# Reshaping a minibinder for a CGNR zinc finger protein

The target is a zinc finger CGNR domain-containing protein from Actinomycetes.

Target sequence: MLPLDVLTPDEPRPVLLMNTIWANRSQVHDDLTTVGGLRDFLGVPADQADLDAFRALRQALRDLAGVLTEDTRAVAQDRDLHRAVAEVNRAARSARQWPQLTVRDGELLRGNESEGSIPDRERASIAVEAVELFTGENRVLLRACYAPGCVLYFVKDHPRREWCSPSCGNRVRAARHYRRNRGESPGPNGFS

Starting binder sequence: PLPEERYGPDGPAQREVRELLEAIARRQGREPSPHYVRSVHRRLRRMSEEDFEAALREIRRAA

Predicted structure:
């Protein structure tokens, strides 16, 4: 079942950004270690400054998710709430897009104008979506996945969804069988 | 690295993955996220050919 362990859940964009850090049985992976990884995430050209900005936003989002979910996983410790709030607010104002009025043949038409690069607009848009997630009614549905070794967050969009994925659910059930048969023992790579 | 013709960004394996992920999302009453599809494509490109094909079989089963 190892191949499905690399499939992260399809979540709101802020959570998808958080989940660019993910884990399989062997190790934690980070999709945003290079500019190429950011270009893959965005689907548009990006540079090193964009990568640095998206990594900063990701860290802030994970800190806030950790606070909101009361995350006890080791990966979620050492959170800095006020820095995270400041970073989300900085990202949210990094680009703007607004309507414009134009005139053609005496008719008023709606045009659009934007500020900044496409990566800046994407970062700002994701930050605004994060504000809505963290302050809206759905904030109580945000969860940390406690399957052994998992580092993901997810939105519990169904009452019976306890894990970020079926693969993680299977790992929890396997870990419970192992503990019962051999007594309580932390396994290597996240059975604790 | 994986053979580009089959596994590259425009190759048939990645196209099939996209189509399957879209079908899964539609069955769940959702629009598939382009960010999500791209993240899956990226992770698959980091695998061996054997692991990619195993993942593809599992995605087909889930669809």
């Amino acid at each position: 079942m190892l191949p499905l362990d690399v499939l992260t859940p399809d979540e709101p964009r802020p959570v998808l950004l958080m989940n660019t850090i993910w884990a399989n049985r062997s190790q934690v992976h980070d999709d945003l270690t290079t500019v190429g990884g950011l270009r893959d995430f965005l689907g548009v050209p990006a540079d090193q400054a964009d990568l640095d900005a998206f990594r900063a936003l990701r860290q802030a989002l994970r800190d806030l998710a950790g606070v909101l979910t009361e995350d006890t996983r080791a990966v979620a410790q050492d959170r800095d709430l006020h820095r995270a709030v400041a970073e989300v607010n900085r990202a949210a104002r990094s680009a703007r897009q607004w309507p414009q009025l134009t005139v053609r043949d005496g008719e008023l038409l709606r045009g659009n104008e934007s500020e900044g690069s496409i990566p800046d607009r994407e970062r700002a848009s994701i930050a605004v979506e994060a504000v809505e997630l963290f302050t809206g009614e759905n904030r109580v549905l945000l969860r940390a996945c406690y399957a052994p070794g998992c580092v993901l967050y997810f939105v519990k969009d169904h009452p019976r969804r306890e894990w970020c994925s079926p693969s993680c659910g299977n790992r929890v059930r396997a870990a419970r069988h192992y503990r019962r048969n051999r007594g309580e023992s932390p396994g290597p790579n996240g059975f604790s | 690295p994986l053979p580009e013709e089959r596994y590259g960004p425009d190759g048939p394996a990645q196209r099939e993955v996209r189509e399957l992920l879209e079908a899964i999302a539609r069955r769940q009453g959702r629009e598939p996220s382009p960010h999500y599809v791209r993240s899956v494509h990226r992770r698959l490109r980091r695998m061996s050919e054997e692991d990619f094909e195993a993942a593809l079989r599992e995605i087909r089963r889930a669809a």

Every structure and every shift in binding described here is predicted by computation, and none is measured.

## Mutant 1: His35 to Leu

Is changing the binder's His35 to Leu beneficial, detrimental or neutral?

Prediction: Strongly beneficial.

His35, in the binder's second helix, rests against target Arg13 and Phe41 and hydrogen-bonds to target Glu122. Leucine gives up the hydrogen bond but keeps the packing. The likely explanation is that a nonpolar side chain suits the phenylalanine ring and the arginine's hydrocarbon stem. This mutant becomes the working design.

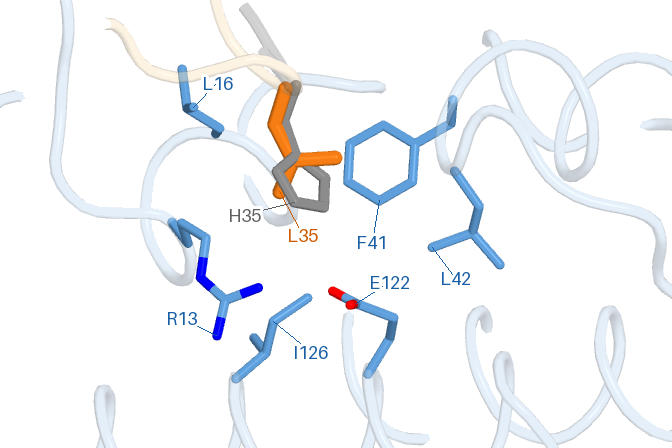
His35 to Leu, with the old side chain in gray, the new one in orange, and target residues including Arg13, Phe41 and Glu122 in blue. Only one of the repeated predictions is pictured each time, with dashes for its possible hydrogen bonds; the text goes by what most predictions agree on, which may be fewer bonds.

## Mutant 2: Leu35 to Asn

Does Leu35 to Asn give better affinity than the working design has?

Prediction: No, far poorer affinity.

Leucine lies against target Arg13 and Phe41, whereas the asparagine mutant cannot be placed reliably on the target. A short polar amide probably covers this greasy patch poorly. Leu35 stays.

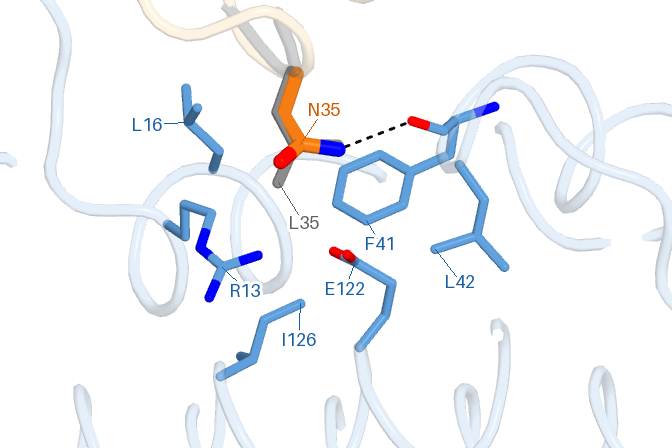
Leu35 to Asn, with target Arg13, Leu16 and Phe41.

## Mutant 3: Leu21 to Ile

Consider Leu21 to Ile. Does it raise, lower or preserve binding?

Prediction: It lowers binding.

Neither side chain at this first-helix position makes lasting contact with the target, so the contacts do not explain the loss. Isoleucine branches close to the backbone and may fit the binder's own fold less comfortably. Leu21 stays.

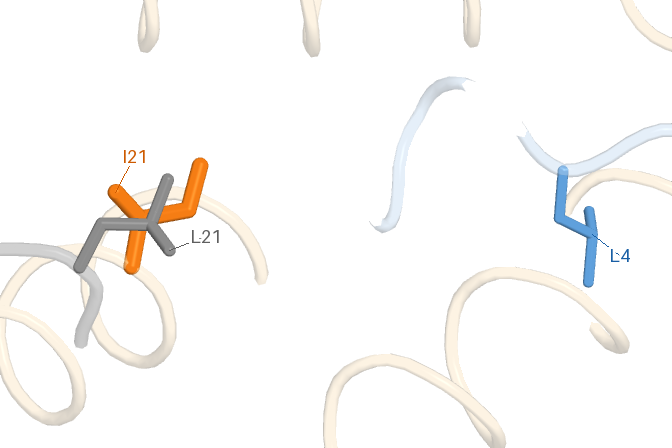
Leu21 to Ile, with target Leu4.

## Mutant 4: Gln28 to Glu, Arg43 to Met, Glu58 to His

What would you expect from applying these changes together?

Prediction: Weaker binding, most likely.

Arg43, in the second helix, hydrogen-bonds to the backbone of target Asn19 and leans on target Trp22. Methionine cannot donate that bond and meets target Leu7 instead. Position 28 loses a glancing touch with target Met1, His58 gains contact with target Leu4, and binder Arg42 stops packing against target Asp31. Losing Arg43 is a plausible but unproven cause. The changes are dropped.

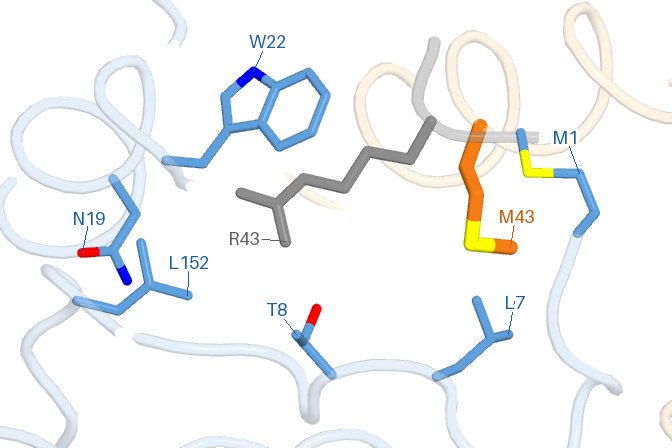
Arg43 to Met, with target Leu7, Asn19 and Trp22.

## Mutant 5: Leu35 to Ile, Arg38 to Glu, Leu44 to Tyr, Ile59 to Gln

Claim: this mutant and the working design bind about equally. True or false?

Prediction: False; the mutant binds far worse.

No dependable bound arrangement emerges. In the working design, second-helix Arg38 hydrogen-bonds to the backbone of target Phe41 and Leu42, a donor role glutamate cannot fill. The mutant also reshapes position 35 and puts a polar group where Ile59 meets target Leu4, so blame cannot be assigned to one change. None is kept.

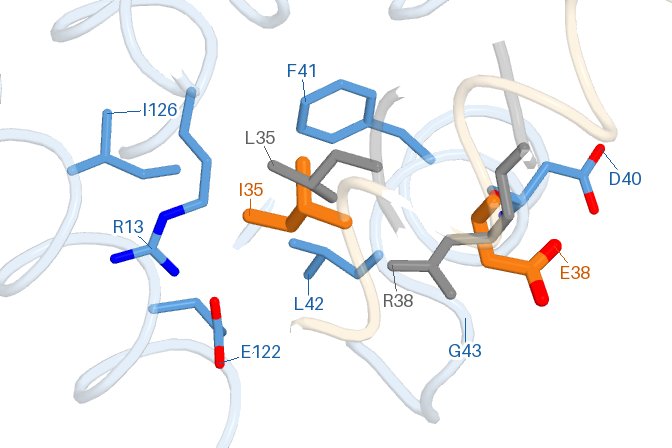
Leu35 to Ile and Arg38 to Glu, with target Arg13, Phe41 and Leu42.

## Mutant 6: Arg42 to Lys

Imagine a binder that differs from the working design only by Arg42 to Lys. How would its affinity compare?

Prediction: Lower affinity.

Arg42, in the second helix, forms salt bridges with target Asp31 and Asp40. Lysine still lies against Asp31 but trades the bridges for hydrogen bonds to the backbone of target Asp31 and Gly37. Its compact amine seems a poor substitute for arginine's broad tip, though that does not mean the position requires a charge. The change is dropped.

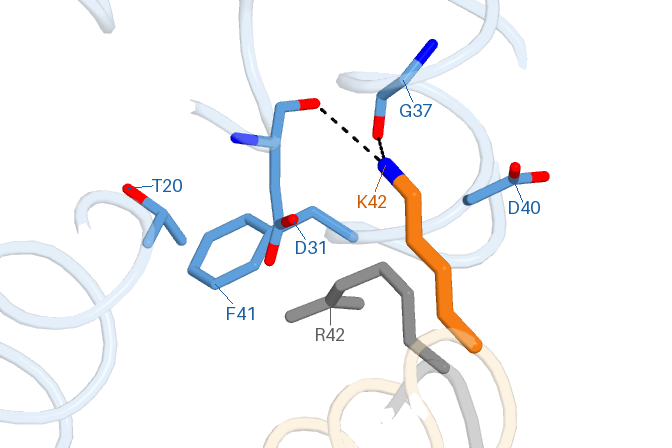
Arg42 to Lys, with target Asp31, Gly37 and Asp40.

## Mutant 7: Arg38 to Phe, Arg42 to Asn, Ala55 to Tyr, Ile59 to Trp

Which label fits this set: beneficial, detrimental or neutral?

Prediction: Severely detrimental.

The mutant finds no convincing position on the target. It removes the arginines that engage the target's Phe41 and Leu42 backbone and its Asp31 and Asp40 side chains. It also adds bulky rings to the third helix near target Leu4 and Val6. Lost polar bonds and crowding could both contribute. The working design stands.

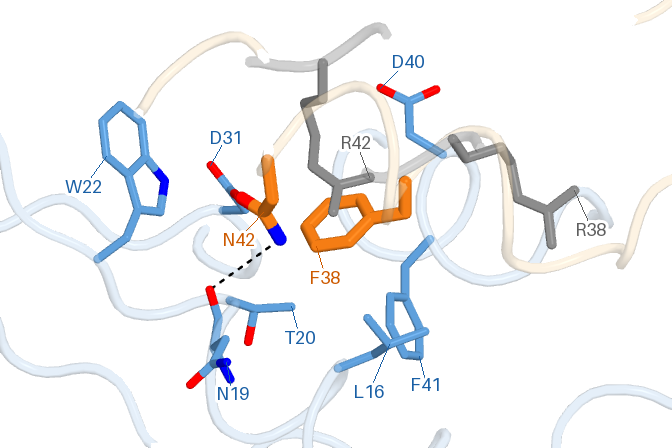
Arg38 to Phe and Arg42 to Asn, with target Asp31, Asp40 and Phe41.

## Mutant 8: Ile24 to Phe, Gln28 to Glu, Arg30 to Lys, Ser33 to Gly

Do these changes give better affinity than the working design has?

Prediction: No, much poorer affinity.

Arg30, in the loop after the first helix, makes a salt bridge with target Asp10 that lysine fails to maintain. Gly33 still grazes Asp10 but loses serine's light touch on target Leu16, and it may loosen the loop. Positions 24 and 28 have little or no target contact. The loop changes are reasonable suspects, but neither is tested alone. The set is discarded.

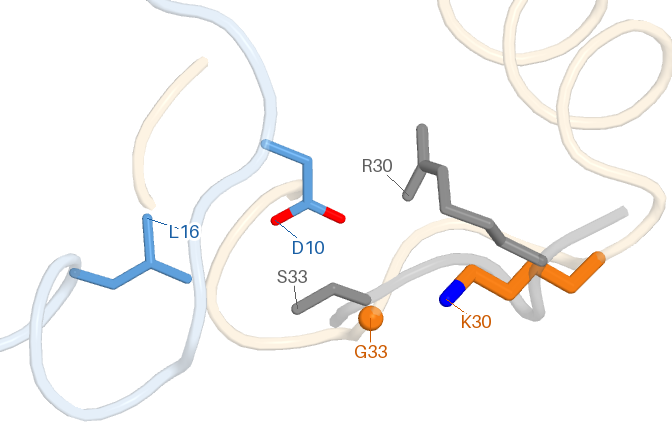
Ser33 to Gly and Arg30 to Lys, with target Asp10 and Leu16.

## Mutant 9: Gln14 to Phe, Arg27 to Ala, Arg46 to Ala, Glu49 to Pro

Consider this combination. Does it raise, lower or preserve binding?

Prediction: It lowers binding.

Of these positions, only 46, in the second helix, consistently touches the target. Alanine keeps its contact with target Trp22 but loses the salt bridge to target Asp31, while binder Arg43 gains a hydrogen bond to target Thr8. The cost could come from the lost bridge or from effects on the fold, such as a proline in the third helix. Nothing carries forward.

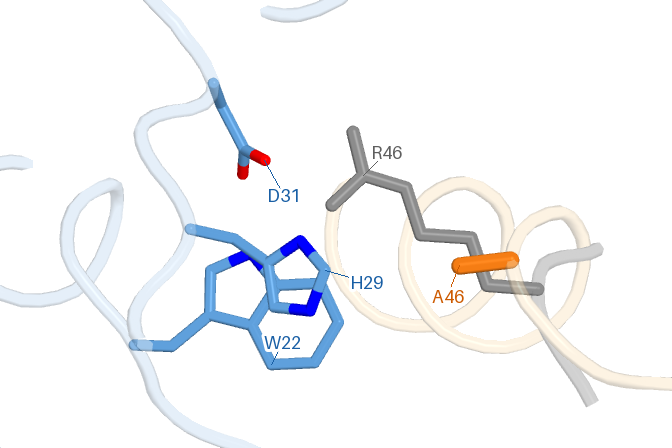
Arg46 to Ala, with target Trp22, His29 and Asp31.

## Mutant 10: Leu21 to Gln, Arg38 to Trp, Arg46 to Ile, Glu58 to Ala

What would you expect if this mutant were tried against the target?

Prediction: Much weaker binding, probably.

The modelled complex is too uncertain to reveal new contacts. Tryptophan is unlikely to reproduce Arg38's bonds to the backbone of target Phe41 and Leu42, and Ile46 cannot form a salt bridge with target Asp31. Gln21 might also unsettle the fold. These effects cannot be separated, and all the changes are dropped.

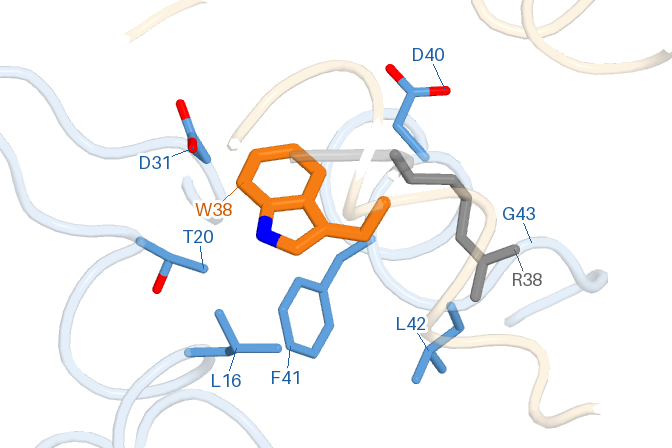
Arg38 to Trp, with target Phe41, Leu42 and Gly43.

## Mutant 11: Ser33 to Asn, Leu35 to Lys, Val40 to Phe, Arg43 to Phe

Claim: these changes leave binding about where it is. True or false?

Prediction: False; binding is far worse.

No reliable binding geometry appears. Lys35 would bring a positive charge beside target Arg13, and Phe40 would need more room than valine takes against target Leu7. Phe43 cannot keep arginine's hydrogen bond to the backbone of target Asn19. Any of these could matter, and the working design is unchanged.

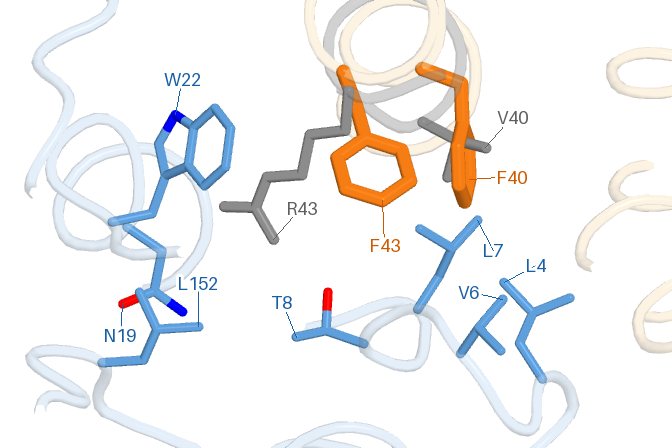
Arg43 to Phe and Val40 to Phe, with the mutant overlaid on the earlier design's pose, beside target Leu7, Asn19 and Trp22.

## Mutant 12: Leu35 to Asp, Arg42 to Ile, Leu44 to Gln

Imagine the working design with only these second-helix changes. How would its affinity compare?

Prediction: Far lower affinity.

This mutant also lacks a trustworthy placement. Aspartate puts a short, charged group where leucine covers target Phe41, echoing the asparagine result. However, Ile42 also forfeits the bridges to target Asp31 and Asp40, and Gln44 may disturb the binder's own packing, so the cause remains open. The set is discarded.

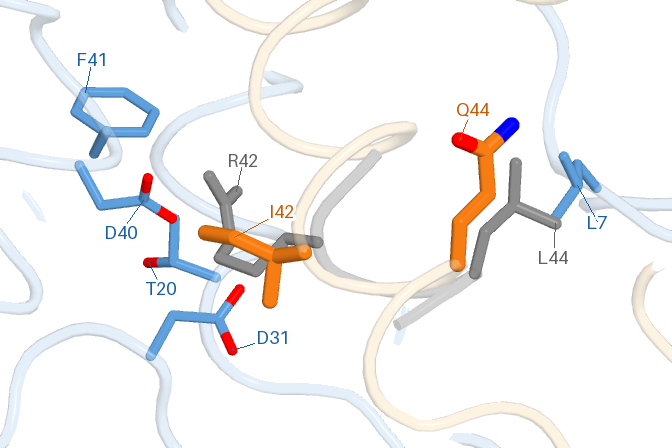
Arg42 to Ile and Leu44 to Gln, with the mutant overlaid on the earlier design's pose, beside target Leu7, Asp31 and Asp40.

## Mutant 13: Met47 to Leu

Is Met47 to Leu beneficial, detrimental or neutral?

Prediction: Neutral.

Position 47 lies in the loop between the second and third helices. In this design neither side chain holds a contact with the target, and the two are similar in size and greasiness, which fits the lack of effect. The working design keeps methionine.

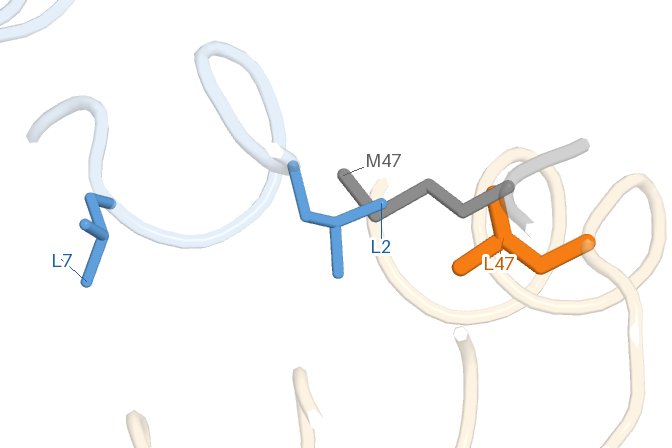
Met47 to Leu, with target Leu2 and Leu7.

## Mutant 14: Ile24 to Val, Arg38 to Met, Arg43 to Leu

Does this trio give the binder better affinity?

Prediction: No, far poorer affinity.

The bound position becomes uncertain. Ile24 has no lasting target contact, but Arg38 bonds to the target backbone at Phe41 and Leu42, and Arg43 does so at Asn19. Methionine and leucine side chains offer no hydrogen-bond donors, so losing the arginines together is the likeliest explanation. No change is kept.

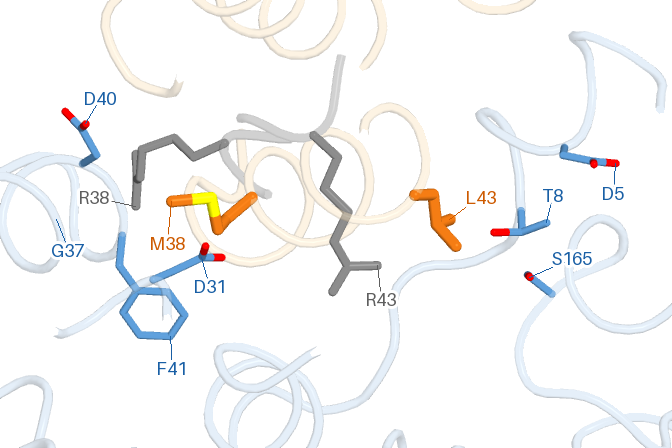
Arg38 to Met and Arg43 to Leu, with target Asp5, Thr8, Asp40 and Phe41.

## Mutant 15: Leu35 to Tyr, Arg42 to Ala, Arg61 to Lys

Consider these changes together. Do they raise, lower or preserve binding?

Prediction: They raise it.

Tyr35 keeps leucine's packing against target Arg13 and Phe41, reaches target Ile126, and hydrogen-bonds to target Arg13 and Glu122. Its ring and hydroxyl appear to suit a greasy patch with a polar rim. Ala42 gives up its predecessor's salt bridges and simply touches target Asp40. Binder Arg46 lets go of target Trp22 and Asp31, while binder Arg43 picks up Asp31 and bonds to target Thr8, perhaps compensating. Position 61 has no lasting target contact either way.

The gain belongs to the whole set, which becomes the working design.

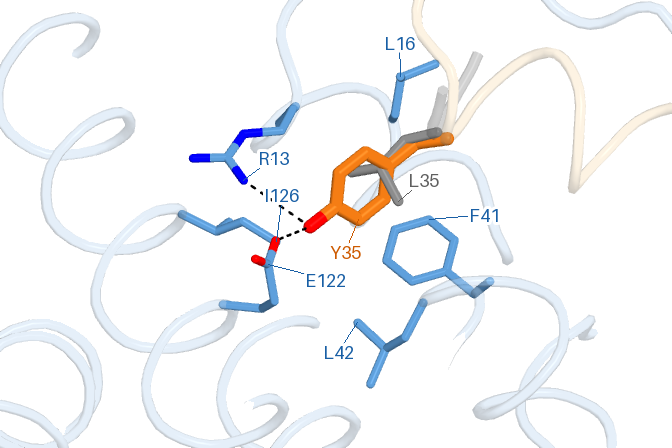
Leu35 to Tyr, with target Arg13, Phe41, Glu122 and Ile126.

## Mutant 16: Pro32 to Val, Tyr35 to Leu, Ala42 to Arg

What would you expect from applying these changes to the new working design?

Prediction: Much weaker binding, most likely.

Leu35 loses tyrosine's hydrogen bonds and its reach to target Ile126. Binder Arg42 and Arg46 regain bridges to target Asp31, but binder Val40 leaves target Leu7 and binder Arg43 leaves target Val6. Val32 only brushes target Asp10, as proline does. Because the other two changes restore an earlier working combination, losing the loop's rigid proline may add to the damage. The changes are dropped.

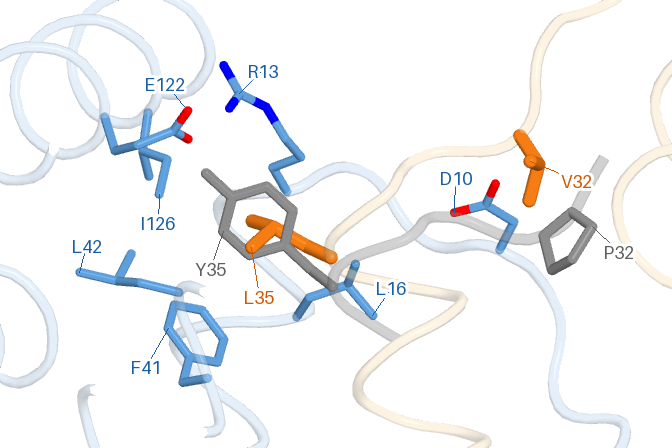
Tyr35 to Leu and Pro32 to Val, with target Asp10, Arg13, Phe41 and Glu122.

## Mutant 17: Ile59 to Phe

Claim: the Ile59 to Phe mutant and the working design bind about equally. True or false?

Prediction: False; the mutant binds worse.

Both side chains reach from the third helix to target Leu7, so the contacts offer no clear reason. A flat, bulky ring may fit there less snugly than an aliphatic chain. Ile59 stays.

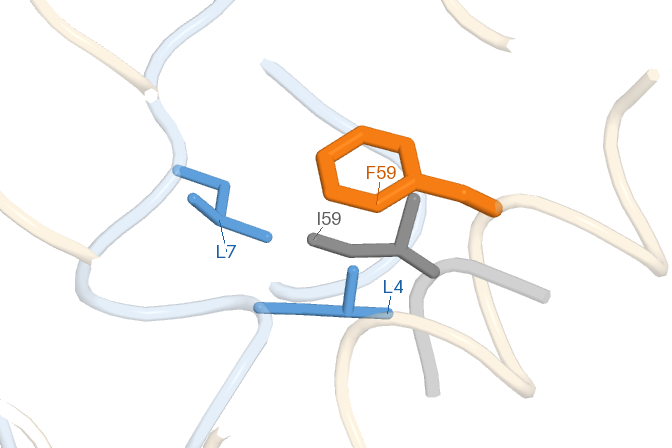
Ile59 to Phe, with target Leu4 and Leu7.

## Mutant 18: Tyr35 to Leu, Arg46 to Ala, Met47 to Leu, Ile59 to Leu

Imagine a binder that differs from the working design only by these changes. How would its affinity compare?

Prediction: Higher affinity.

Leu35 gives up tyrosine's hydrogen bonds and nestles against target Arg13, Leu16 and Phe41. Position 46 trades a salt bridge with target Asp40 for contact with target Trp22. Leu47 keeps target Val6 and adds Trp22, while Leu59 stays on target Leu7.

Elsewhere, binder Ser33 gains a hydrogen bond to target Asp10, and binder Asp51 pairs with target Arg25. Binder Val40, Ala42 and Arg43 lose their respective links to target Leu7, Asp40 and Asp31.

Better nonpolar coverage of Trp22 may help, but no single change can take the credit. The changes at 35, 46 and 47 all appear in earlier neutral or losing mutants, so context probably matters. The whole set is kept.

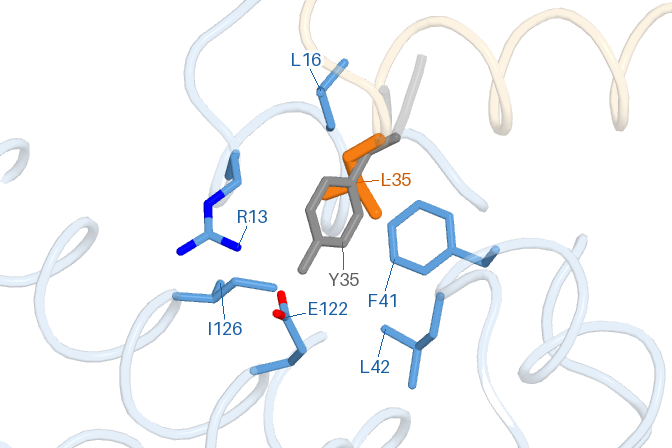
Tyr35 to Leu, with target Arg13, Leu16 and Phe41.

## The resulting design

Mutant 18 is the best overall, with far better predicted binding than the start and a confidently modelled interface. It carries His35 to Leu, Arg42 to Ala, Arg46 to Ala, Met47 to Leu, Ile59 to Leu and Arg61 to Lys.

Final binder sequence: PLPEERYGPDGPAQREVRELLEAIARRQGREPSPLYVRSVHARLRALSEEDFEAALRELRKAA

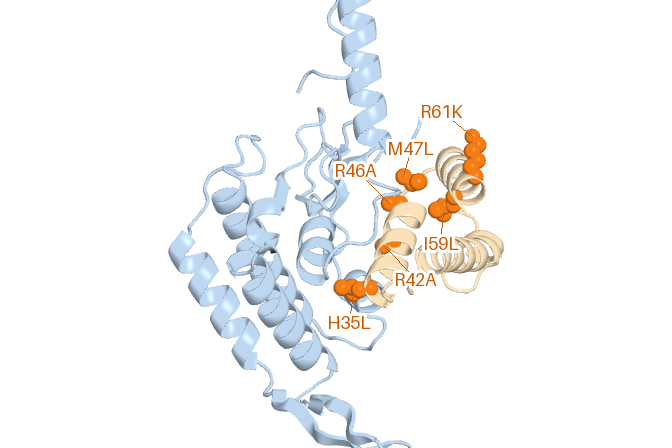
The whole final complex, with the target in pale blue, the binder in pale orange, and side chains that differ from the start as orange spheres.

## What this target wants from a binder

The predictions favor an interface built on the binder's second helix. Position 35 gives the clearest lesson: it does best with a substantial hydrophobic surface, from leucine or tyrosine, against target Arg13 and Phe41. Binder Tyr36, never varied, lies along target Thr8 to Asp10.

Arginine appears preferred at binder positions 38 and 43, where it bonds to the target backbone, and at 30, opposite target Asp10. Every mutant replacing one of these fares worse, though always alongside other changes. In the right combination, positions 42 and 46 can be alanine, with Leu47 covering target Val6 and Trp22 and an aliphatic residue at 59 meeting target Leu7.

The predictions argue against short polar or charged side chains at 35, removing the hydrogen-bond donors at 38 and 43, and phenylalanine at 59. Even conservative swaps deserve caution, since Arg42 to Lys and Leu21 to Ile each lower predicted binding on their own.